A histidine near the start of a target helix sits at the centre of this site, with side chains from two binder helices gathered around it. The target is a bacterial ribosomal subunit interface protein, and the binder is a 91-residue minibinder that meets it with helices 1 and 4. All structures and binding changes here are computational predictions, not experimental observations.

Target sequence: MQISVNTDKTIERTAGLEDHVKEVVKTALHRFGEHIGRVDVHLSEGNAQKSSDGDIRCMIEARVNGYQPIAVTDHDATLHQSIHGAADKLQRAIDSALGRLNDSKRHTSQPNFEEAEE

Starting binder: MSRRERRHVERMRRIIRALIQELREYLRAKGMKEAQRYLRRYAREARRLDRKKKFKEALKALQEMAEKAKPEGDPEWDIMYEDIGLAIKQA

This is the structural model for those sequences.
């Protein structure tokens, strides 16, 4: 799994930030194993005048073998929360796409419900 | 109060609440009992200042707590500390 971390001009890309983001993404996606190729993370300071959810935006795009790329975005008040929120959303999106294949080997398909309301 | 001012107040209150919550969760998960005690005291002060719209002072109280409780070389802590600094610039 290759993870790239990118920031806009307002957020300093430090080794610490990079290390934490990579750890969070690896933890969120570890159970999907070989299905995940490249992951791109983009952190930016959002436009507070247009959104009341928060100033920090984290977008994560994952290349999933056999699927179109999956991208998610989370807005939050802090870097810490935006990173974790986006990783959780990505995990759920990939789980929906791949979990049915793995589970359906022994089970009937079940729809996944979206619960990413904030 | 103006529309812009109301947005600023709401934003700062959300930031302060988020910072207290994520610090609390981190310290509890790490079992840092002494730092948890510091956070409770500093968070109470930060909430009182926040209610008075003294946002920079509230954030500096959280920054002081974070400096006293700093764990050794943890990137997750460093990000939460950076978040406090960013919020101070915005207050």
């Amino acid at each position: 799994m290759q993870i790239s971390v990118n920031t806009d001009k307002t957020i300093e890309r430090t080794a610490g930030l990079e290390d934490h983001v990579k750890e969070v993404v690896k933890t969120a996606l570890h159970r999907f194993g070989e299905h995940i190729g490249r992951v791109d993370v983009h952190l930016s300071e959002g436009n507070a005048q247009k959104s009341s959810d928060g100033d920090i935006r984290c977008m994560i795009e994952a290349r999933v073998n056999g699927y179109q790329p999956i991208a998610v975005t989370d807005h939050d008040a802090t870097l810490h929360q935006s990173i974790h929120g986006a990783a959780d959303k990505l995990q759920r999106a990939i789980d929906s796409a791949l979990g049915r294949l793995n589970d359906s080997k022994r089970h009937t398909s079940q729809p996944n419900f979206e619960e990413a309301e904030e | 109060m103006s529309r812009r001012e109301r947005r600023h107040v709401e934003r700062m209150r959300r930031i302060i609440r988020a910072l207290i919550q994520e610090l609390r969760e981190y310290l509890r998960a790490k079992g840092m009992k002494e730092a948890q005690r510091y956070l409770r005291r500093y968070a109470r002060e930060a909430r009182r200042l926040d209610r008075k719209k003294k946002f920079k002072e509230a954030l500096k109280a959280l920054q002081e707590m974070a400096e006293k409780a700093k764990p050794e070389g943890d990137p997750e802590w460093d990000i939460m500390y950076e978040d406090i600094g960013l919020a101070i610039k915005q207050a």

Every replacement is in the binder, and each mutant is compared with the parent, the best design so far.

## Mutant 1

Is isoleucine 15 to methionine favourable or unfavourable for binding? Unfavourable, the prediction says. Ile15, on helix 1, only grazes target Ala77, and the mutant cannot be placed reliably on the target. So faint a contact does not explain the loss.

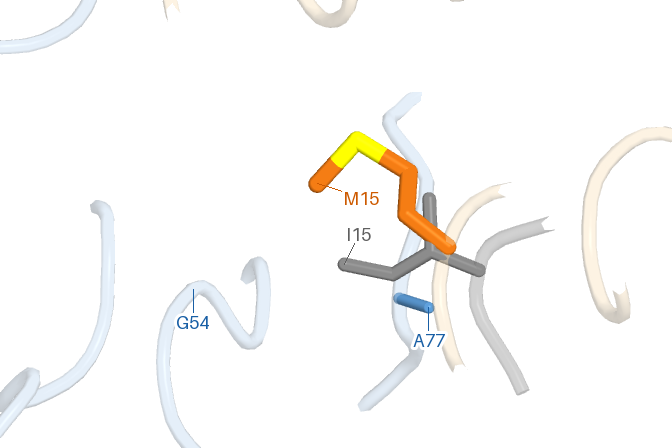
Isoleucine 15 to methionine near target Gly54 and Ala77, with the old side chain gray, the new one orange and target residues blue. Here and below, any dashes link polar atoms that lie close in one sampled model; the text goes by what most predictions agree on, which may be fewer bonds.

## Mutant 2

Does aspartate 83 to isoleucine make binding stronger or weaker? Far weaker, as modelled. Asp83, on helix 4, rests against target Thr78 and Leu79 and hydrogen-bonds to the backbone of target Leu79 and His80. A carboxylate suits the exposed backbone NH groups at the start of a helix. Isoleucine's side chain cannot accept such bonds, which may be why no dependable binding arrangement emerges.

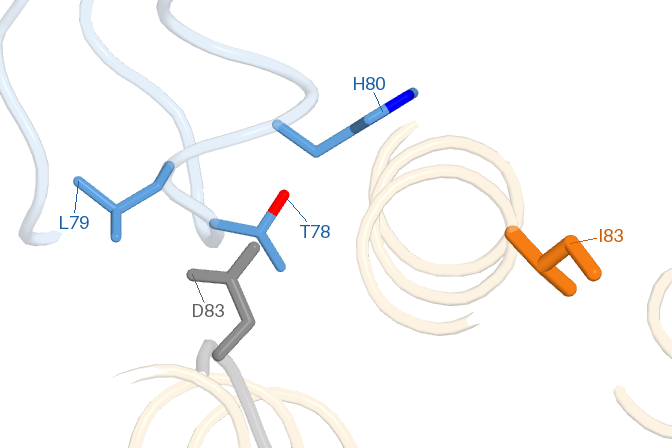
Aspartate 83 to isoleucine, overlaid on the parent's pose beside target Thr78, Leu79 and His80.

## Mutant 3

What would you expect from arginine 7 to lysine together with isoleucine 79 to lysine? Expect much weaker binding. Arg7, on helix 1, has no lasting target contact, whereas Ile79, on helix 4, nestles among target Leu17, His20, Leu79 and His80. The mutant's placement is uncertain. Burying a charge in that largely nonpolar pocket is the likelier cause, though the two replacements are not separated.

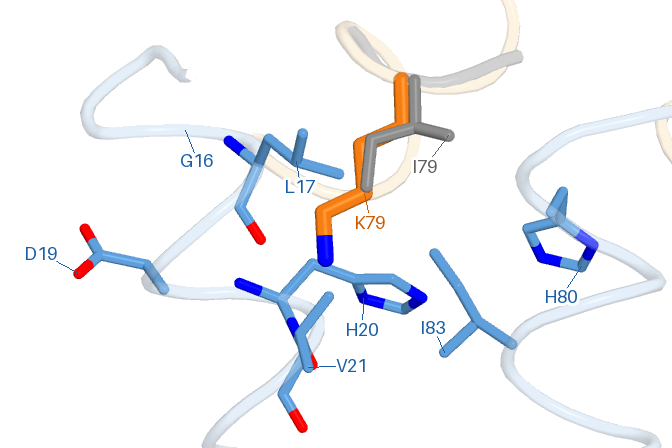
Isoleucine 79 to lysine, overlaid on the parent's pose near target Leu17, His20 and His80.

## Mutant 4

True or false: glutamate 76 to serine weakens binding? True, and the predicted loss is large. Glu76, on helix 4, lies against target His20 and His80 and hydrogen-bonds to the latter. Serine is probably too short to do either job, and the mutant yields no trustworthy complex.

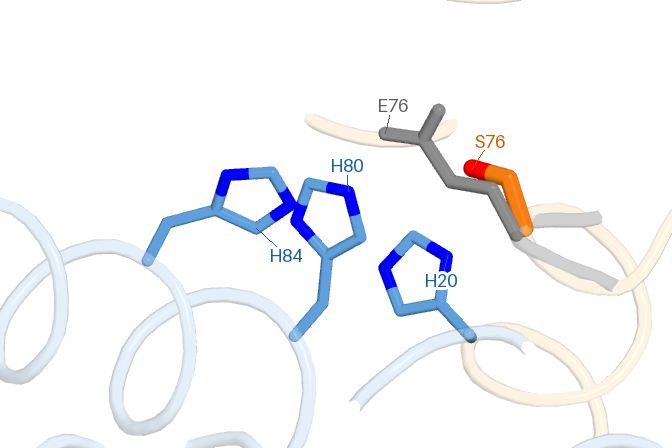
Glutamate 76 to serine, with target His20, His80 and His84.

## Mutant 5

How does glutamate 82 to glutamine alter the interaction? The computed interaction is greatly enhanced, and this mutant becomes the parent. Glu82, on helix 4, leans on target Leu79; Gln82 instead meets target Glu12 and hydrogen-bonds to its backbone. Shedding a negative charge near that acidic residue plausibly helps, as may the new hydrogen-bond donor. Elsewhere, binder Ile79 reaches target Ile83, while binder Leu86 leaves target Leu79.

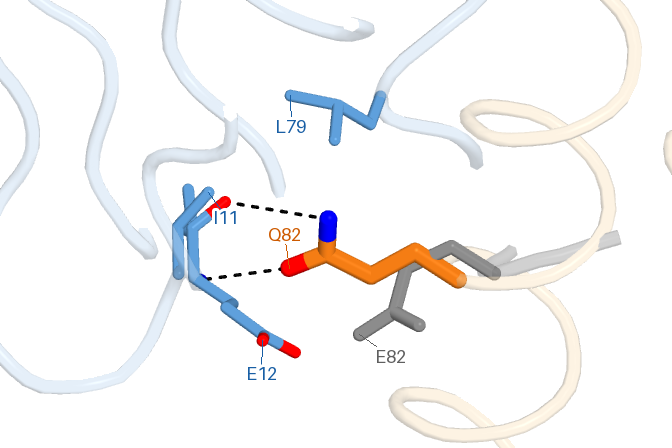
Glutamate 82 to glutamine, with target Ile11, Glu12 and Leu79.

## Mutant 6

Is isoleucine 79 to tyrosine a help, a hindrance or neither? A severe hindrance to predicted binding. Tyr79 keeps most of the pocket contacts, trades target Ile83 for Gly16, and hydrogen-bonds to target His20 and the His80 backbone. But the binder shifts: its Glu22 loses target Thr78 and its Pro75 loses target Gly16. The ring seems too bulky, and gains such as a salt bridge from binder Lys89 to target Glu45 do not compensate.

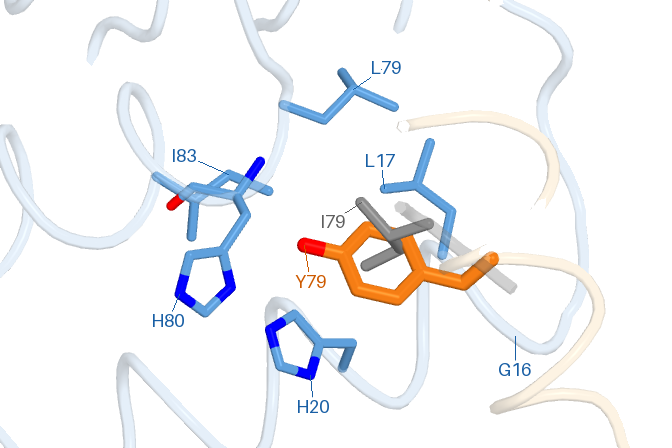
Isoleucine 79 to tyrosine, with target Gly16, Leu17, His20, Leu79, His80 and Ile83.

## Mutant 7

Is arginine 11 to tryptophan favourable or unfavourable? Unfavourable for modelled binding. Arg11, on helix 1, forms a salt bridge with target Asp55. Tryptophan still touches that aspartate but cannot pair with its charge, the likely reason for the decline. Binder Pro75 and Ile79 also lose touch with target Asp19 and Ile83, respectively.

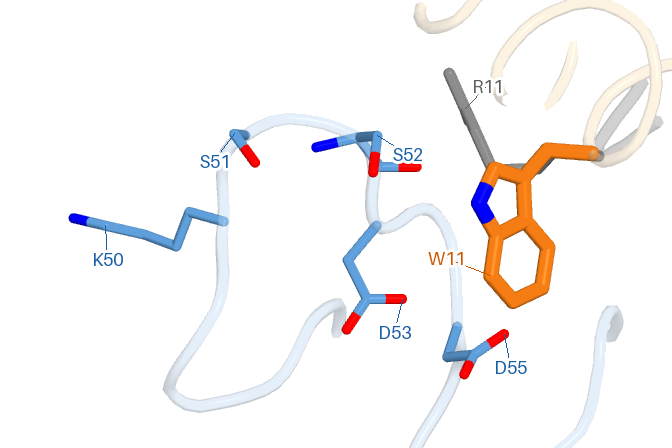
Arginine 11 to tryptophan, with target Ser52, Asp53 and Asp55.

## Mutant 8

Stronger or weaker: which describes binding after isoleucine 15 to tyrosine? Weaker, by prediction. Tyrosine settles against target Ala77 and Thr78, where isoleucine hardly reaches the surface. The added contact does not account for the result, though a large ring may fit this edge poorly.

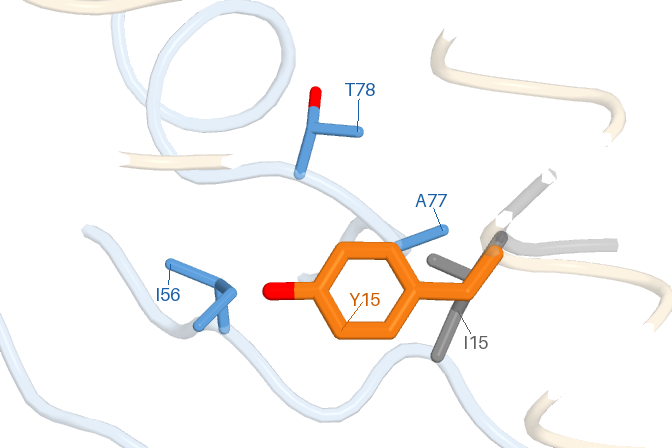
Isoleucine 15 to tyrosine, with target Ile56, Ala77 and Thr78.

## Mutant 9

What should glutamate 22 to glutamine do to binding? Expect it to be stronger; the replacement is carried forward. On helix 1, both side chains hydrogen-bond to target Thr78 and lie against it and target His80. Binder Gln82 also gains contact with target Leu79. With local contacts unchanged, one possible explanation is less negative charge facing a rather acidic site.

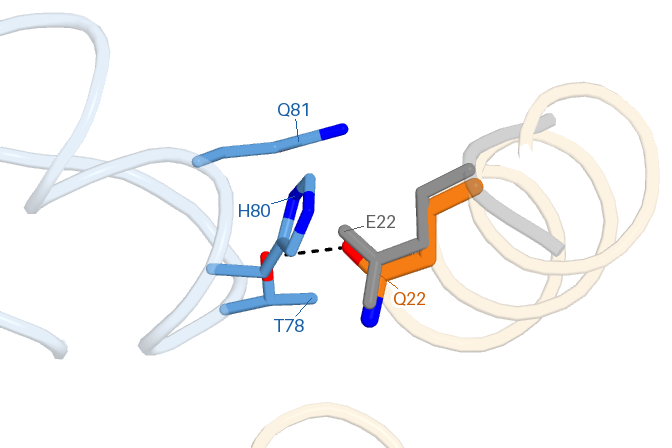
Glutamate 22 to glutamine, with target Thr78, His80 and Gln81.

## Mutant 10

True or false: isoleucine 79 to valine plus glutamine 90 to lysine weakens binding? False; predicted binding strengthens, and both replacements enter the parent. Val79 retains the pocket contacts except target Ile83. On helix 4, Gln90's hydrogen bond to target Glu45 gives way to salt bridges from Lys90 to target Glu45 and Asp55. Binder Gln82 gains a hydrogen bond to target Thr14 while easing off target Glu12. The charge pairing is an attractive explanation, but neither replacement is tested alone.

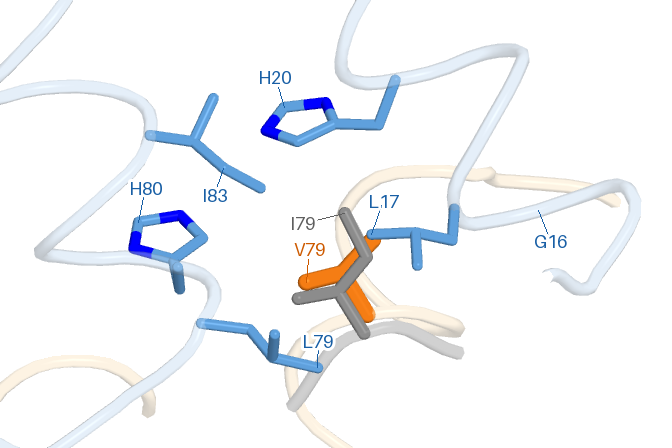
Isoleucine 79 to valine, with target Leu17, His20, Leu79, His80 and Ile83.

## Mutant 11

How does leucine 86 to phenylalanine change the interaction? Its computed strength is essentially unaltered, so the parent stays. Leu86, on helix 4, touches target Leu79 in this parent, whereas Phe86 reaches target Ile11, Glu45 and Ile56. One patch of packing apparently substitutes for another.

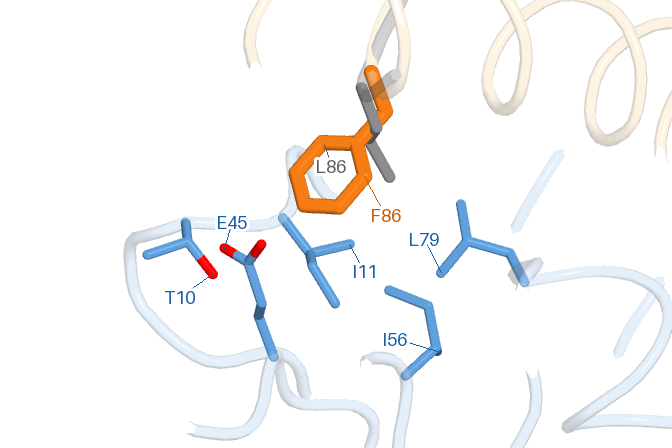
Leucine 86 to phenylalanine, with target Ile11, Glu45, Ile56 and Leu79.

## Mutant 12

Do arginine 11 to lysine and arginine 14 to leucine together help or hinder? Neither, really, in the prediction. Lys11 preserves the salt bridge to target Asp55. On helix 1, Arg14's hydrogen bond to the backbone of target Ser52 is exchanged for leucine packing against target Ala77, perhaps an even trade. Binder Gln82 moves back against target Glu12 and loses its bond to target Thr14.

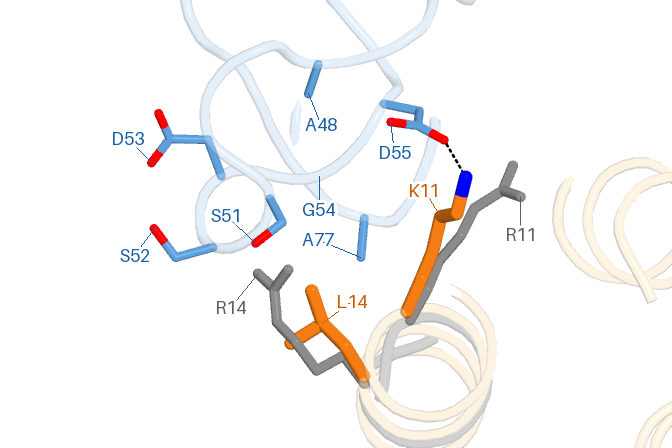
Arginine 14 to leucine and arginine 11 to lysine, with target Ser52, Asp55 and Ala77.

## Mutant 13

Is glutamine 82 to histidine favourable or unfavourable? Neither; it looks neutral as modelled. Gln82 hydrogen-bonds to target Thr14 and the Glu12 backbone, while His82 simply lies against target Glu12 and Leu79. Since those bonds appear dispensable, the earlier gain here may owe more to removing glutamate's charge.

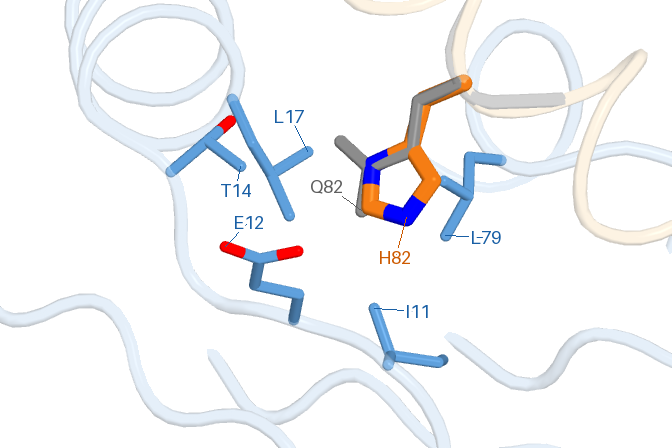
Glutamine 82 to histidine, with target Glu12, Thr14 and Leu79.

## Mutant 14

What would you expect from arginine 14 to tyrosine? Expect roughly unchanged binding. Like leucine, tyrosine gives up the backbone bond to target Ser52 and rests on target Ala77, with the same adjustment of binder Gln82. Either kind of contact seems to serve.

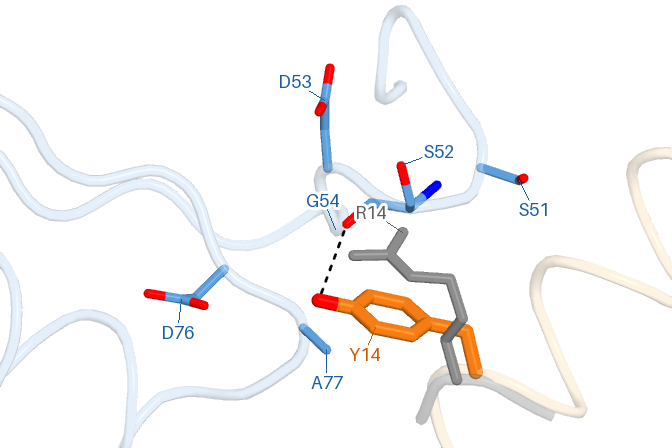
Arginine 14 to tyrosine, with target Ser52, Asp53 and Ala77.

## Mutant 15

True or false: isoleucine 15 to tryptophan with aspartate 83 to tyrosine weakens binding? True; predicted binding falls sharply, and no reliable docked structure results. Tyrosine removes the carboxylate that holds the backbone of target Leu79 and His80, while tryptophan adds bulk where Ile15 skims target Asp55 and Ala77. Earlier mutants at both positions fare poorly, so either replacement could contribute.

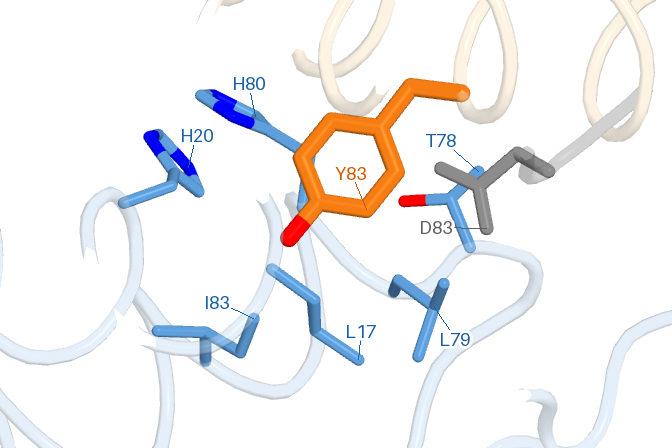
Aspartate 83 to tyrosine, with target Thr78, Leu79 and His80.

## Mutant 16

How does arginine 11 to lysine alone affect the interaction? It leaves the modelled strength about the same. Both residues form the salt bridge with target Asp55. Set beside the tryptophan mutant, this suggests that positive charge matters more than the group carrying it.

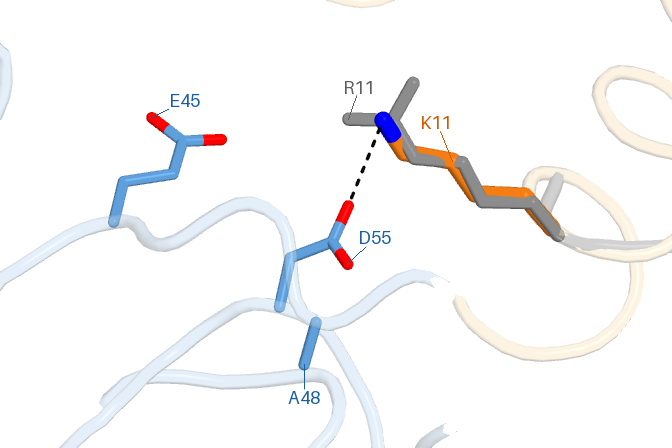
Arginine 11 to lysine, with target Glu45, Ala48 and Asp55.

## Mutant 17

What is your verdict on arginine 7 to valine with isoleucine 15 to valine: help, hindrance or neither? Neither, by computation. Arg7 has no steady partner and Val7 merely brushes target Ala48, while Val15 stays in faint contact with target Ala77. There seems little to gain or lose.

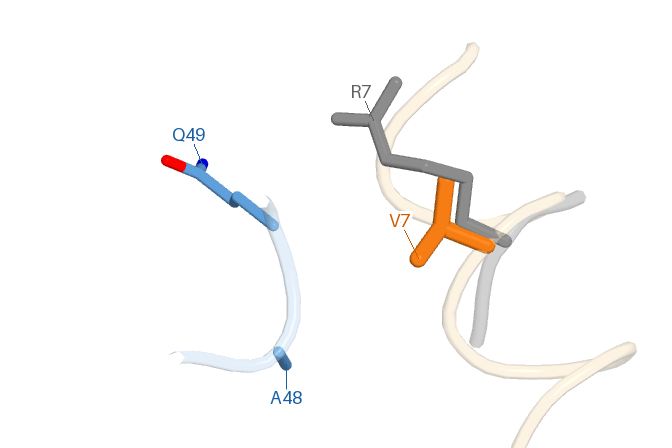
Arginine 7 to valine, with target Ala48 and Gln49.

## Mutant 18

Is binding stronger or weaker after isoleucine 15 to leucine? Neither; it is predicted to be about equal. Leucine sits more firmly on target Ala77 than isoleucine does, but closer packing at this edge apparently adds little.

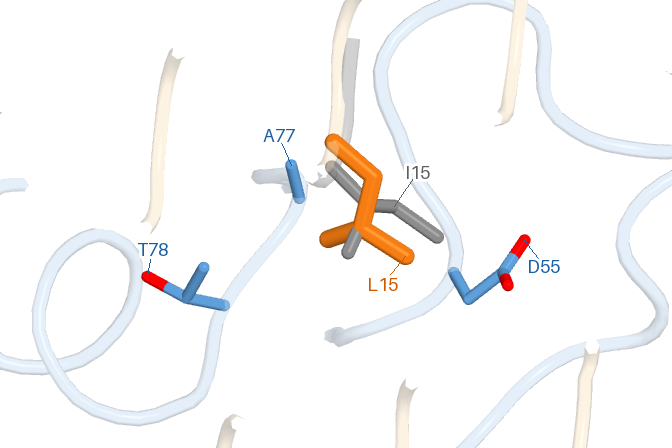
Isoleucine 15 to leucine, with target Asp55, Ala77 and Thr78.

## Mutant 19

What would isoleucine 15 to valine do on its own? Expect little change in binding. Valine loses a glancing contact with target Asp55 and still grazes target Ala77. Compact, branched aliphatic side chains appear interchangeable here.

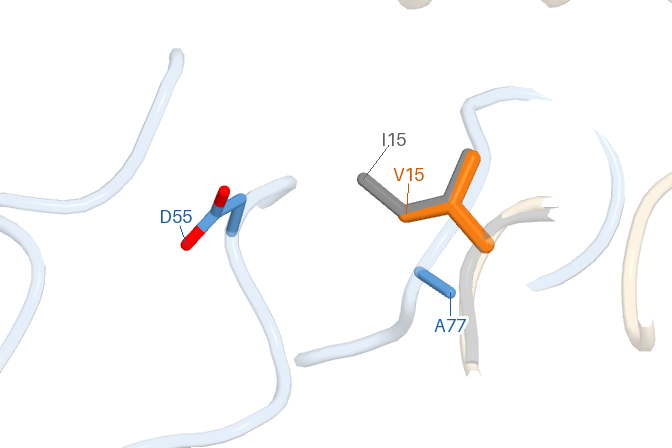
Isoleucine 15 to valine, with target Asp55 and Ala77.

## What the target wants

The best design is mutant 10, carrying Gln22, Val79, Gln82 and Lys90. It is predicted to bind far better than the starting binder, through a confidently modelled interface.

Its sequence: MSRRERRHVERMRRIIRALIQQLREYLRAKGMKEAQRYLRRYAREARRLDRKKKFKEALKALQEMAEKAKPEGDPEWDVMYQDIGLAIKKA

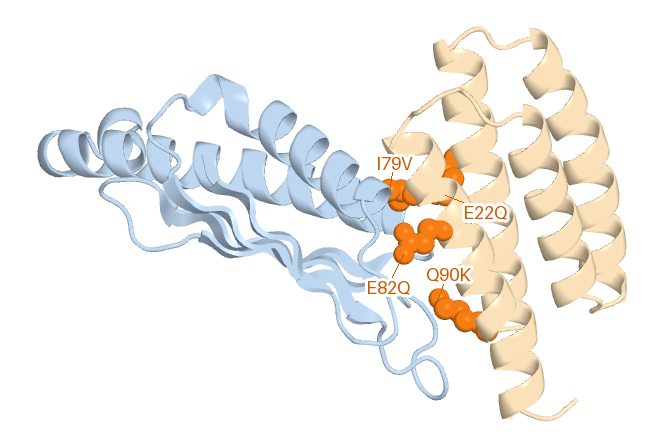
The final complex, with the target pale blue, the binder pale orange and side chains that differ from the start as orange spheres.

The predictions favour a binder anchored around target His80. Binder Asp83 supplies a carboxylate for the backbone at the start of that helix, Glu76 reaches the histidine itself, and valine or isoleucine at position 79 fills the neighbouring pocket. Binder Leu19, Pro75, Met80 and Leu86 provide the surrounding packing.

Around this core, they favour neutral polar side chains over glutamate: glutamine at binder position 22, and glutamine or histidine at 82. Arginine or lysine at 11 suits target Asp55, and lysine at 90 may help by pairing with target Glu45 and Asp55. Binder positions 14 and 86 tolerate the alternatives tried, while 15 does best with isoleucine, leucine or valine.

The predictions argue against a hydrophobic residue at binder position 83, a short one at 76, a large ring or probably a charge at 79, loss of positive charge at 11, and methionine or a large aromatic at 15.